Side-chain swaps in a nanobody against a Pseudomonas DUF3077 protein

The target is a DUF3077 domain-containing protein from Pseudomonas.

Target sequence: MTNPTPHQTQGQTTFAPCGPTATPLFTVNPDIPLVDALAHSSNLQLVANQLMTDAAMGDDGPHLAWAAAYLGEMAQAIVHDLTIPLAHNNVA

Starting nanobody, numbered sequentially along the chain: QVQLQESGGGLVQAGGSLRLSCAVSGIIVSSDLNYWYRQAPGKQRELVAIIAPGVQPAYADSAKGRFTISRDNTKNTVYLQMDNLKPEDTAVYYCNAYTPTDEYWGQGTQVTVSS

Co-folded model of the target and the binder:
């Protein structure tokens, strides 16, 4: 009761799996305030959506779409990490 | 080996709808970029729609508001729902997949929209 968890990132969501074991390269850092983390996620989504629009308008190959996908993965990981207290994932 | 197989094309009257399917084997659709392209006789192939992991799909101006790209990860299949079809939508429609290292194409499915 002396240490309630404020609304912030939990530091438990990983992403960017790589290699034959699909080992994640990145983890969301813990202890980032909810408002700051959501603002960053919102900015990533805005940029990713613009990159997809640009990809649909051009003939530059898949680079813009891949960039959008990487930013989207980051944005999703942030939101997921913020929601862990709301969508429990308990260990016995 | 990677294979992409389009289906669902055919003849439809203007104003009608079709749903194209692209069944994918040999790669996992949820991890890749997927495109629909089309090519009308005598014209260059043009992009119609893109779906990518974790972001909203995007569309060429000619398709916005009428076409919807989607995917079903459990069936490893990409779709193109085409509504309010017009004669100028007549083309061979190709699905495509980009992995980080390679690109793959289907053989195409004919869509013909009669006036």

All structures and outcomes here are computed, and no measurement of binding supports them.

1. With p.Tyr98Leu, the nanobody comes out behind the starting design in the prediction. Tyr98, in the binder's CDR3 loop, lies against target Pro62, whereas the leucine variant cannot be placed on the target with confidence. Aromatic rings often stack well on proline, and a branched aliphatic side chain may be a poor substitute for that flat face. The starting design remains the current lead.

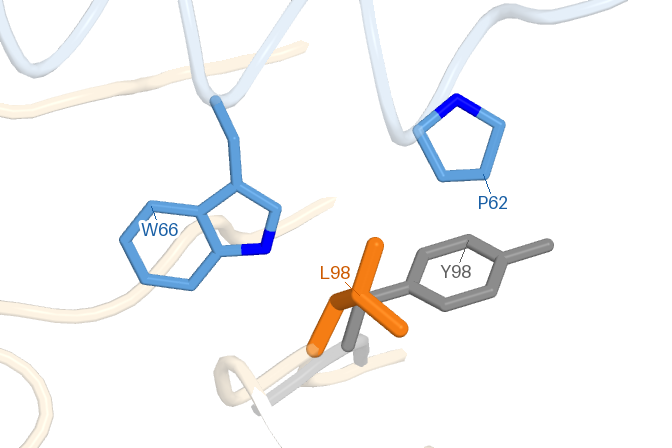
The p.Tyr98Leu swap near target Pro62 and Trp66, with the old side chain in gray, the new one in orange and target residues in blue. Dashes in these pictures mark polar contacts in a single prediction; the text counts only contacts that most of the models share.

2. Predicted affinity falls sharply with p.Ile50Arg. In CDR2, Ile50 rests on a nonpolar patch formed by target Met52, Ala55 and Ala56. The variant has no reliable modelled position, but a likely difficulty is that arginine brings a long, charged side chain to a surface with nothing to compensate the charge. Ile50 is kept.

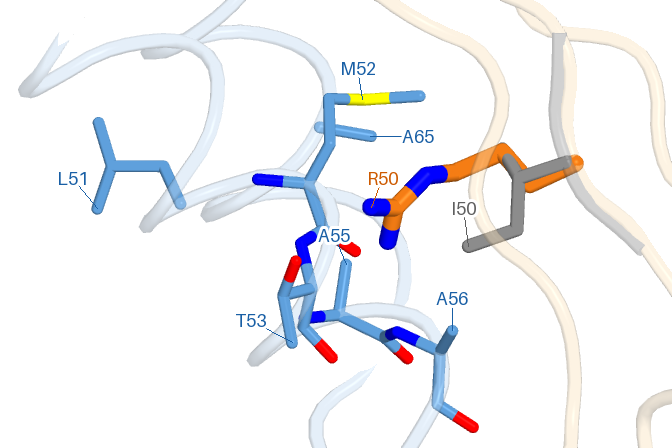
The p.Ile50Arg variant laid onto the earlier design's pose, near target Met52, Ala55 and Ala56.

3. The predicted effect of p.Pro57Val is negative. Pro57 of CDR2 only grazes target Met52, and the valine variant's placement is uncertain, so the contacts explain little. Proline restricts the backbone, and its value here may lie in holding the loop in shape. The swap is dropped.

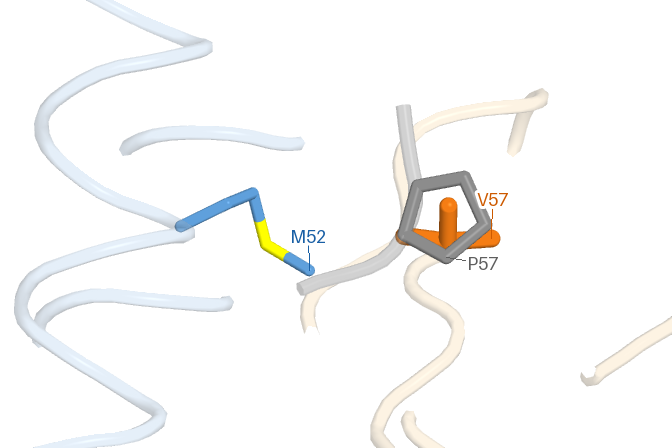
Close-up of p.Pro57Val beside target Met52.

4. The p.Val55Arg variant comes out far behind in the prediction. Binder Val55, also in CDR2, nestles among target Ala48, Met52 and Ala68, and no dependable arrangement emerges once it is replaced. These nonpolar neighbours suit a compact hydrocarbon side chain, and arginine is probably too large as well as too polar. The current lead is unchanged.

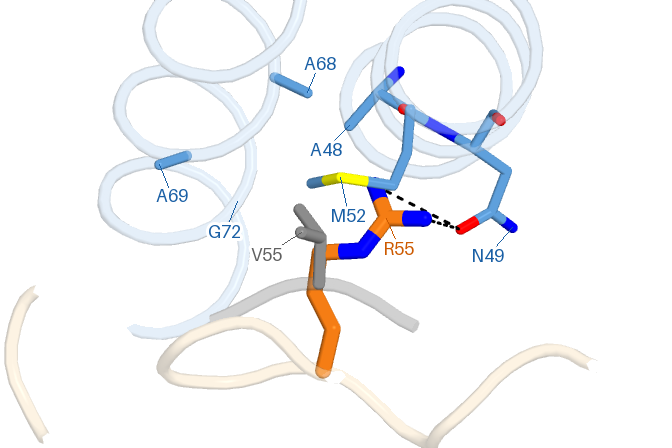
The p.Val55Arg swap with target Ala48, Met52, Ala68 and nearby residues.

5. Predicted affinity falls with p.Tyr59Met. Tyr59, at the end of CDR2, makes only marginal contact with target Ala56, and the methionine variant yields no trustworthy complex. So light a contact hardly accounts for the loss. The ring may instead support the nanobody's own structure in a way that a flexible chain cannot, and it is retained.

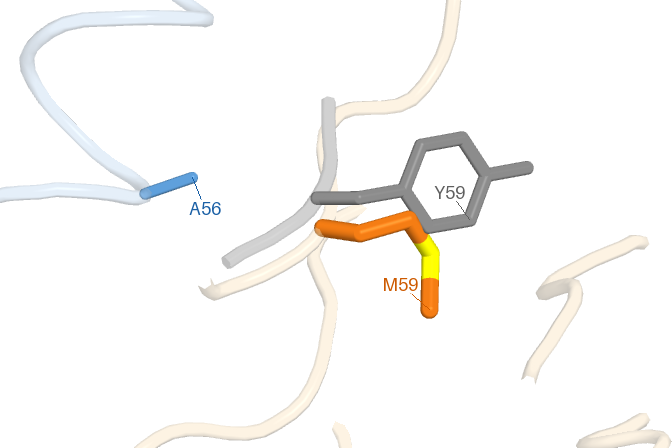
Close-up of p.Tyr59Met beside target Ala56.

6. At the same position, p.Tyr59Val has a strongly negative predicted effect. The tyrosine's faint contact with target Ala56 again offers little explanation, and the variant's position on the target is unresolved. Valine is shorter than methionine and, like it, lacks a ring, so the larger loss is consistent with a need for the tyrosine's bulk or shape. Tyr59 stays.

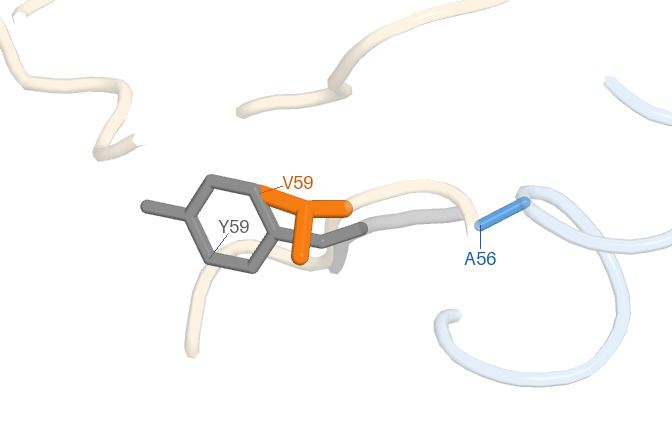
Close-up of p.Tyr59Val beside target Ala56.

7. For p.Val55Phe, predicted affinity falls steeply. The valine's fit against target Ala48, Met52 and Ala68 gives way to a complex that cannot be modelled with confidence. Phenylalanine is hydrophobic yet fares badly, as arginine does in step 4, which suggests that limited room matters at this site whatever the charge. The current lead keeps its valine.

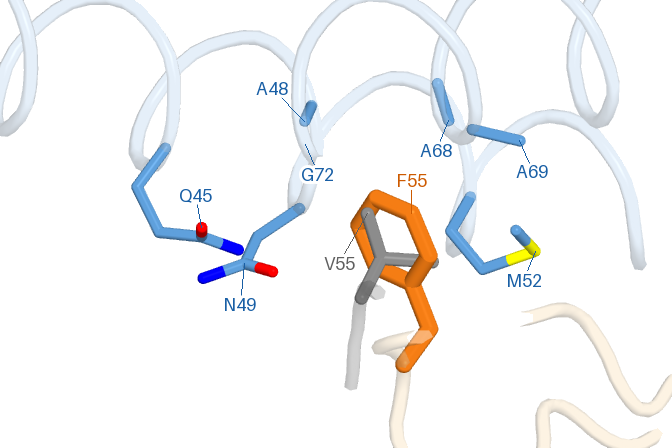
The p.Val55Phe swap among target residues including Ala48, Met52 and Ala68.

8. The prediction puts p.Leu33Ile behind the current lead. Leu33, in CDR1, sits against target Pro62, Ala65 and Trp66, while the isoleucine variant has no well-defined placement. The two side chains are equal in size and similarly hydrophobic, but isoleucine branches closer to the backbone. Shape therefore seems to count here, and the swap is set aside.

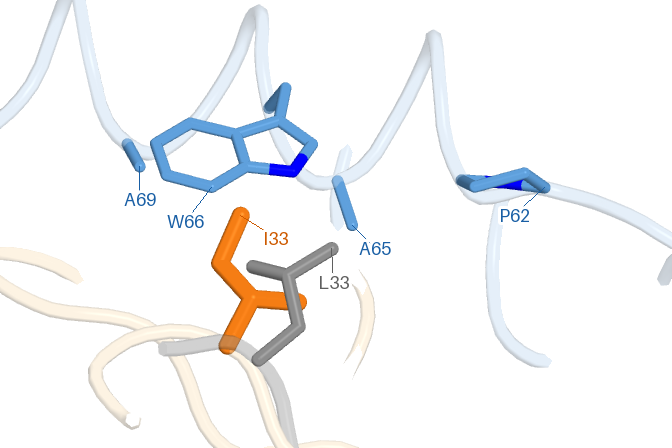
Close-up of p.Leu33Ile with target Pro62, Ala65, Trp66 and Ala69.

9. The swap p.Pro100Phe has a negative predicted effect. Pro100 of CDR3 lies against target Trp66, and the modelled complex becomes unreliable with phenylalanine in its place. Although two aromatic rings can pack favorably, they need the right spacing and angle, and this position may not accommodate a bulky, rigid ring. The current lead stands.

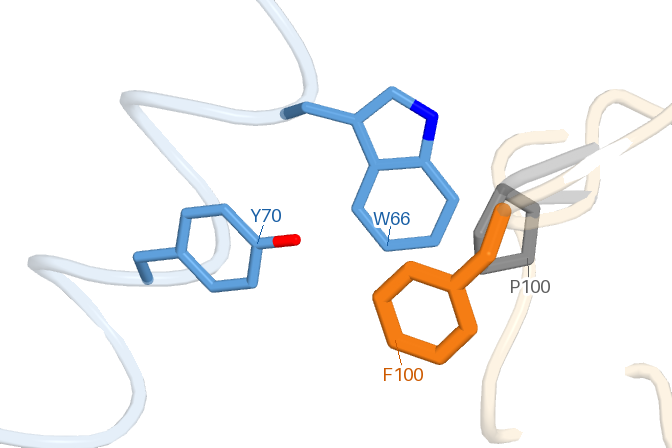
The p.Pro100Phe swap near target Trp66 and Tyr70.

10. With p.Tyr35Arg, the design comes out well behind in the prediction. Tyr35, at the end of CDR1, lightly brushes target Gly61, Pro62 and Ala65, and the arginine variant cannot be positioned reliably. The loss is larger than those contacts would suggest. One possibility is that the swap puts a charge in a sheltered, largely nonpolar part of the interface. It is not carried forward.

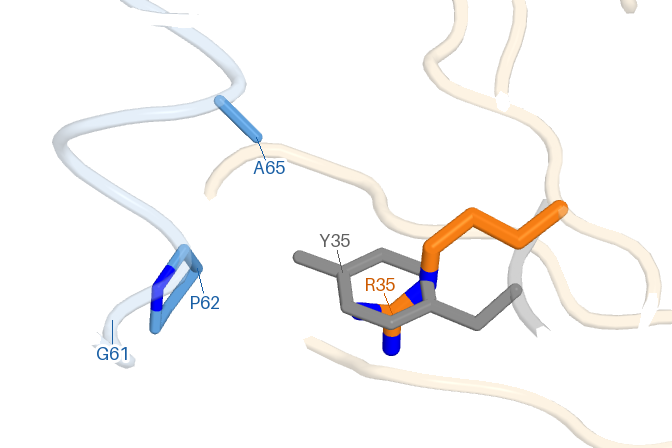
Close-up of p.Tyr35Arg with target Gly61, Pro62 and Ala65.

11. Predicted affinity falls a long way with p.Pro53Tyr. In CDR2, Pro53 meets the small side chain of target Ala69, whereas the tyrosine variant's contacts remain uncertain. The swap adds considerable bulk close to a target helix and removes a constraint on the loop. Either could be responsible, and this step cannot separate them. Pro53 is retained.

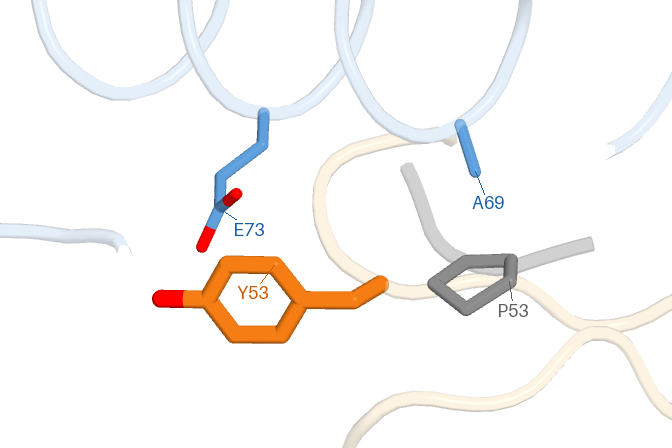
The p.Pro53Tyr swap near target Ala69 and Glu73.

12. The predicted effect of p.Ala52Tyr is also strongly negative. Binder Ala52, in CDR2, touches target Met52, and no convincing complex is obtained after the swap. An alanine can make contact only where the two proteins approach closely, so a tyrosine ring would probably force them apart or distort the loop. The alanine remains.

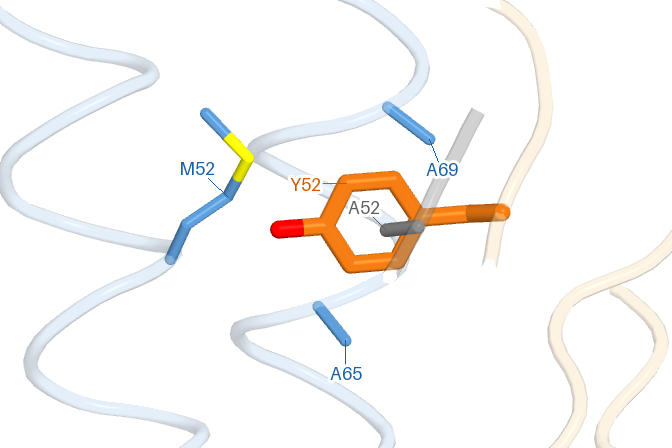
Close-up of p.Ala52Tyr with target Met52, Ala65 and Ala69.

13. The p.Leu33Ala variant lands far behind the current lead in the prediction. Its placement is doubtful, but a lone methyl group is unlikely to span target Pro62, Ala65 and Trp66 as the leucine does. Read with step 8, the result suggests that changing this side chain's shape is costly and removing most of its volume is costlier still. Leu33 is kept.

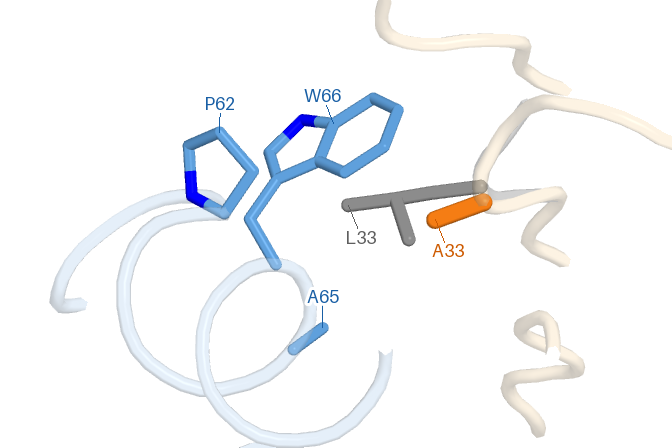
The p.Leu33Ala variant laid onto the earlier design's pose, beside target Pro62, Ala65 and Trp66.

14. With p.Ile50Asp, predicted affinity falls heavily. The isoleucine covers target Met52, Ala55 and Ala56, while the aspartate variant finds no dependable position. Taking a carboxylate out of water is expensive without a polar partner. Since arginine also does badly here, the patch appears to need a nonpolar side chain and to tolerate neither sign of charge. The starting design is still the current lead.

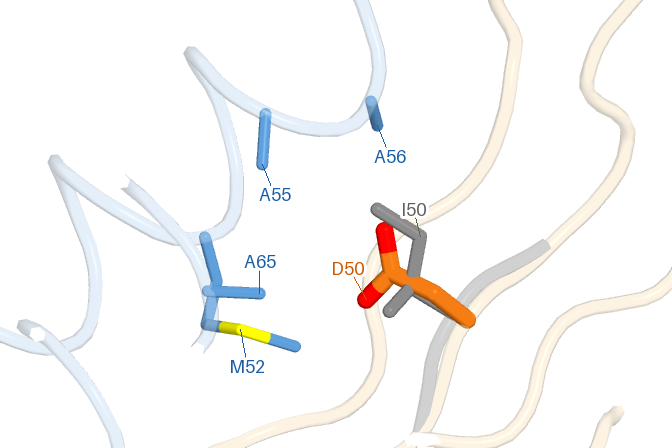
The p.Ile50Asp variant laid onto the earlier design's pose, with target Met52, Ala55, Ala56 and Ala65.

15. With p.Pro100Gln, the nanobody comes out ahead in the prediction. Glutamine lies against target Trp66, just as proline does, so the change in contacts does not itself explain the gain. Slimmer and more flexible than the phenylalanine of step 9, it may settle along the tryptophan while leaving its amide available to water or a polar neighbour. This variant becomes the current lead.

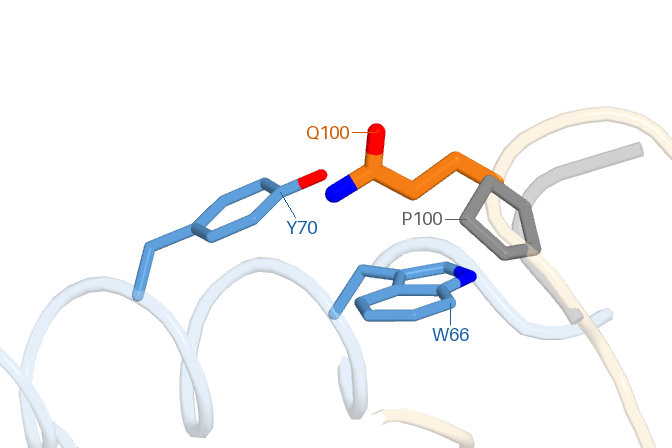
The p.Pro100Gln swap near target Trp66 and Tyr70.

16. Predicted affinity rises when p.Asp32Asn is added. This CDR1 position only skims target Trp66, both before and after the swap, so the contacts give no clear reason. Asparagine keeps nearly the same shape while shedding the negative charge, which may be preferable beside a nonpolar surface. The current lead now carries p.Asp32Asn/p.Pro100Gln.

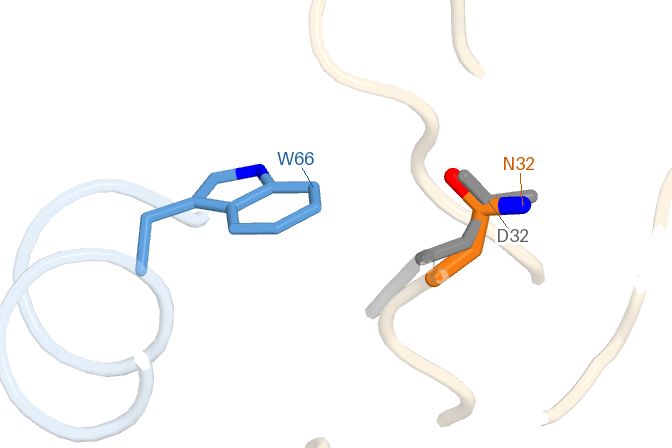
Close-up of p.Asp32Asn beside target Trp66.

17. The predicted effect of p.Gly54Phe is positive. Gly54 of CDR2, having no side chain, scarcely reaches target Gly72, whereas the phenylalanine packs against Gly72, Glu73 and Gln76. A glycine in a helix leaves a shallow, open surface, and the ring plausibly covers it while meeting the hydrocarbon portions of the neighbouring polar side chains. The swap joins the current lead.

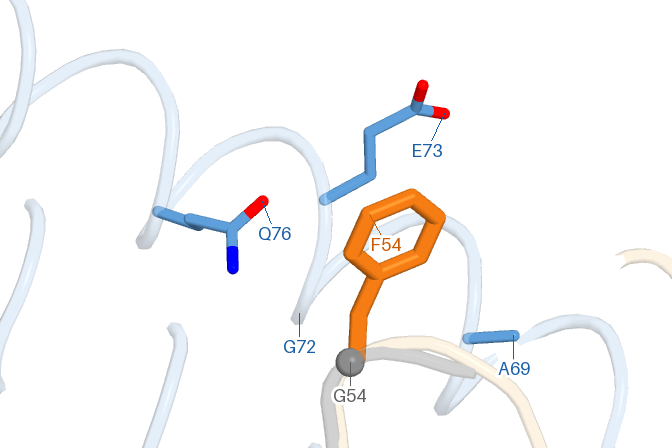
The p.Gly54Phe swap with target Ala69, Gly72, Glu73 and Gln76.

18. Against that design, p.Phe54Leu comes out behind in the prediction. Leucine in this CDR2 position still meets target Glu73 and Gln76 but no longer packs against Gly72. Hydrophobicity alone thus seems insufficient, and the broad, flat ring is probably what covers the helix at its glycine. Phe54 is retained.

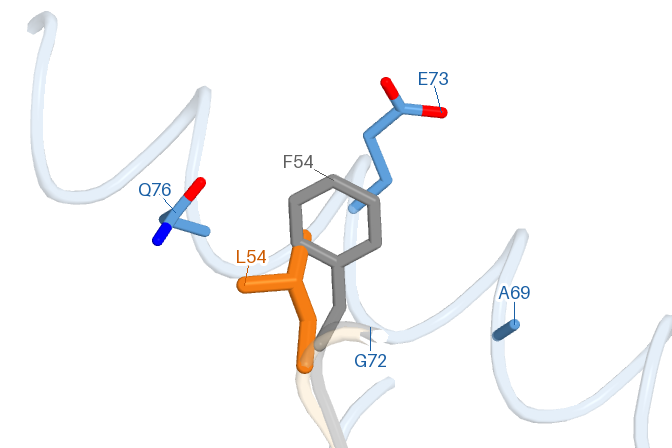
Close-up of p.Phe54Leu with target Ala69, Gly72, Glu73 and Gln76.

The best design overall is the one from step 17, carrying p.Asp32Asn/p.Gly54Phe/p.Pro100Gln. It comes out far ahead of the starting nanobody in the prediction, and its interface is modelled with confidence.

Final sequence: QVQLQESGGGLVQAGGSLRLSCAVSGIIVSSNLNYWYRQAPGKQRELVAIIAPFVQPAYADSAKGRFTISRDNTKNTVYLQMDNLKPEDTAVYYCNAYTQTDEYWGQGTQVTVSS

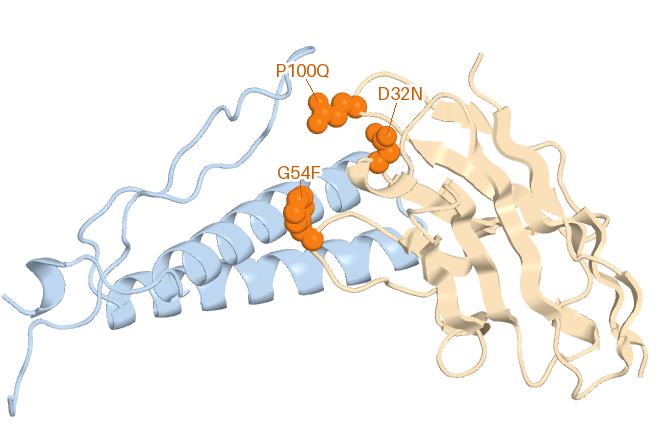
The whole final complex, with the target in pale blue, the binder in pale orange and the side chains that differ from the start as orange spheres.

The predictions favor a binder that fits closely over a mostly helical, largely nonpolar face of the target. Around target Met52, the interface is carried by binder Ile50, Ala52, Val55 and Ala58, with Ile50 extending to target Ala55 and Ala56, and Val55 to target Ala68. Binder position 50 appears to need a hydrophobic side chain, and positions 52 and 55 compact ones. Framework Leu47 also meets target Ala56, although neither it nor Ala58 is varied here.

Around target Pro62 and Trp66, the preferred binder residues are leucine at 33, tyrosine at 98 and glutamine at 100, with neutral asparagine nearby at 32. In the final model, Gln100 both rests on Trp66 and forms a hydrogen bond with target Tyr70, a contact that suits a polar side chain. Added bulk is favored at binder position 54, where an aromatic ring can lie over target Gly72, Glu73 and Gln76.

The predictions argue against introducing charge at binder positions 35, 50 and 55, placing aromatic rings at 52, 53, 55 and 100, and shortening or reshaping Leu33. They also favor preserving the binder's Tyr35, Pro57 and Tyr59, which make little direct contact with the target yet lose predicted affinity with every replacement tried.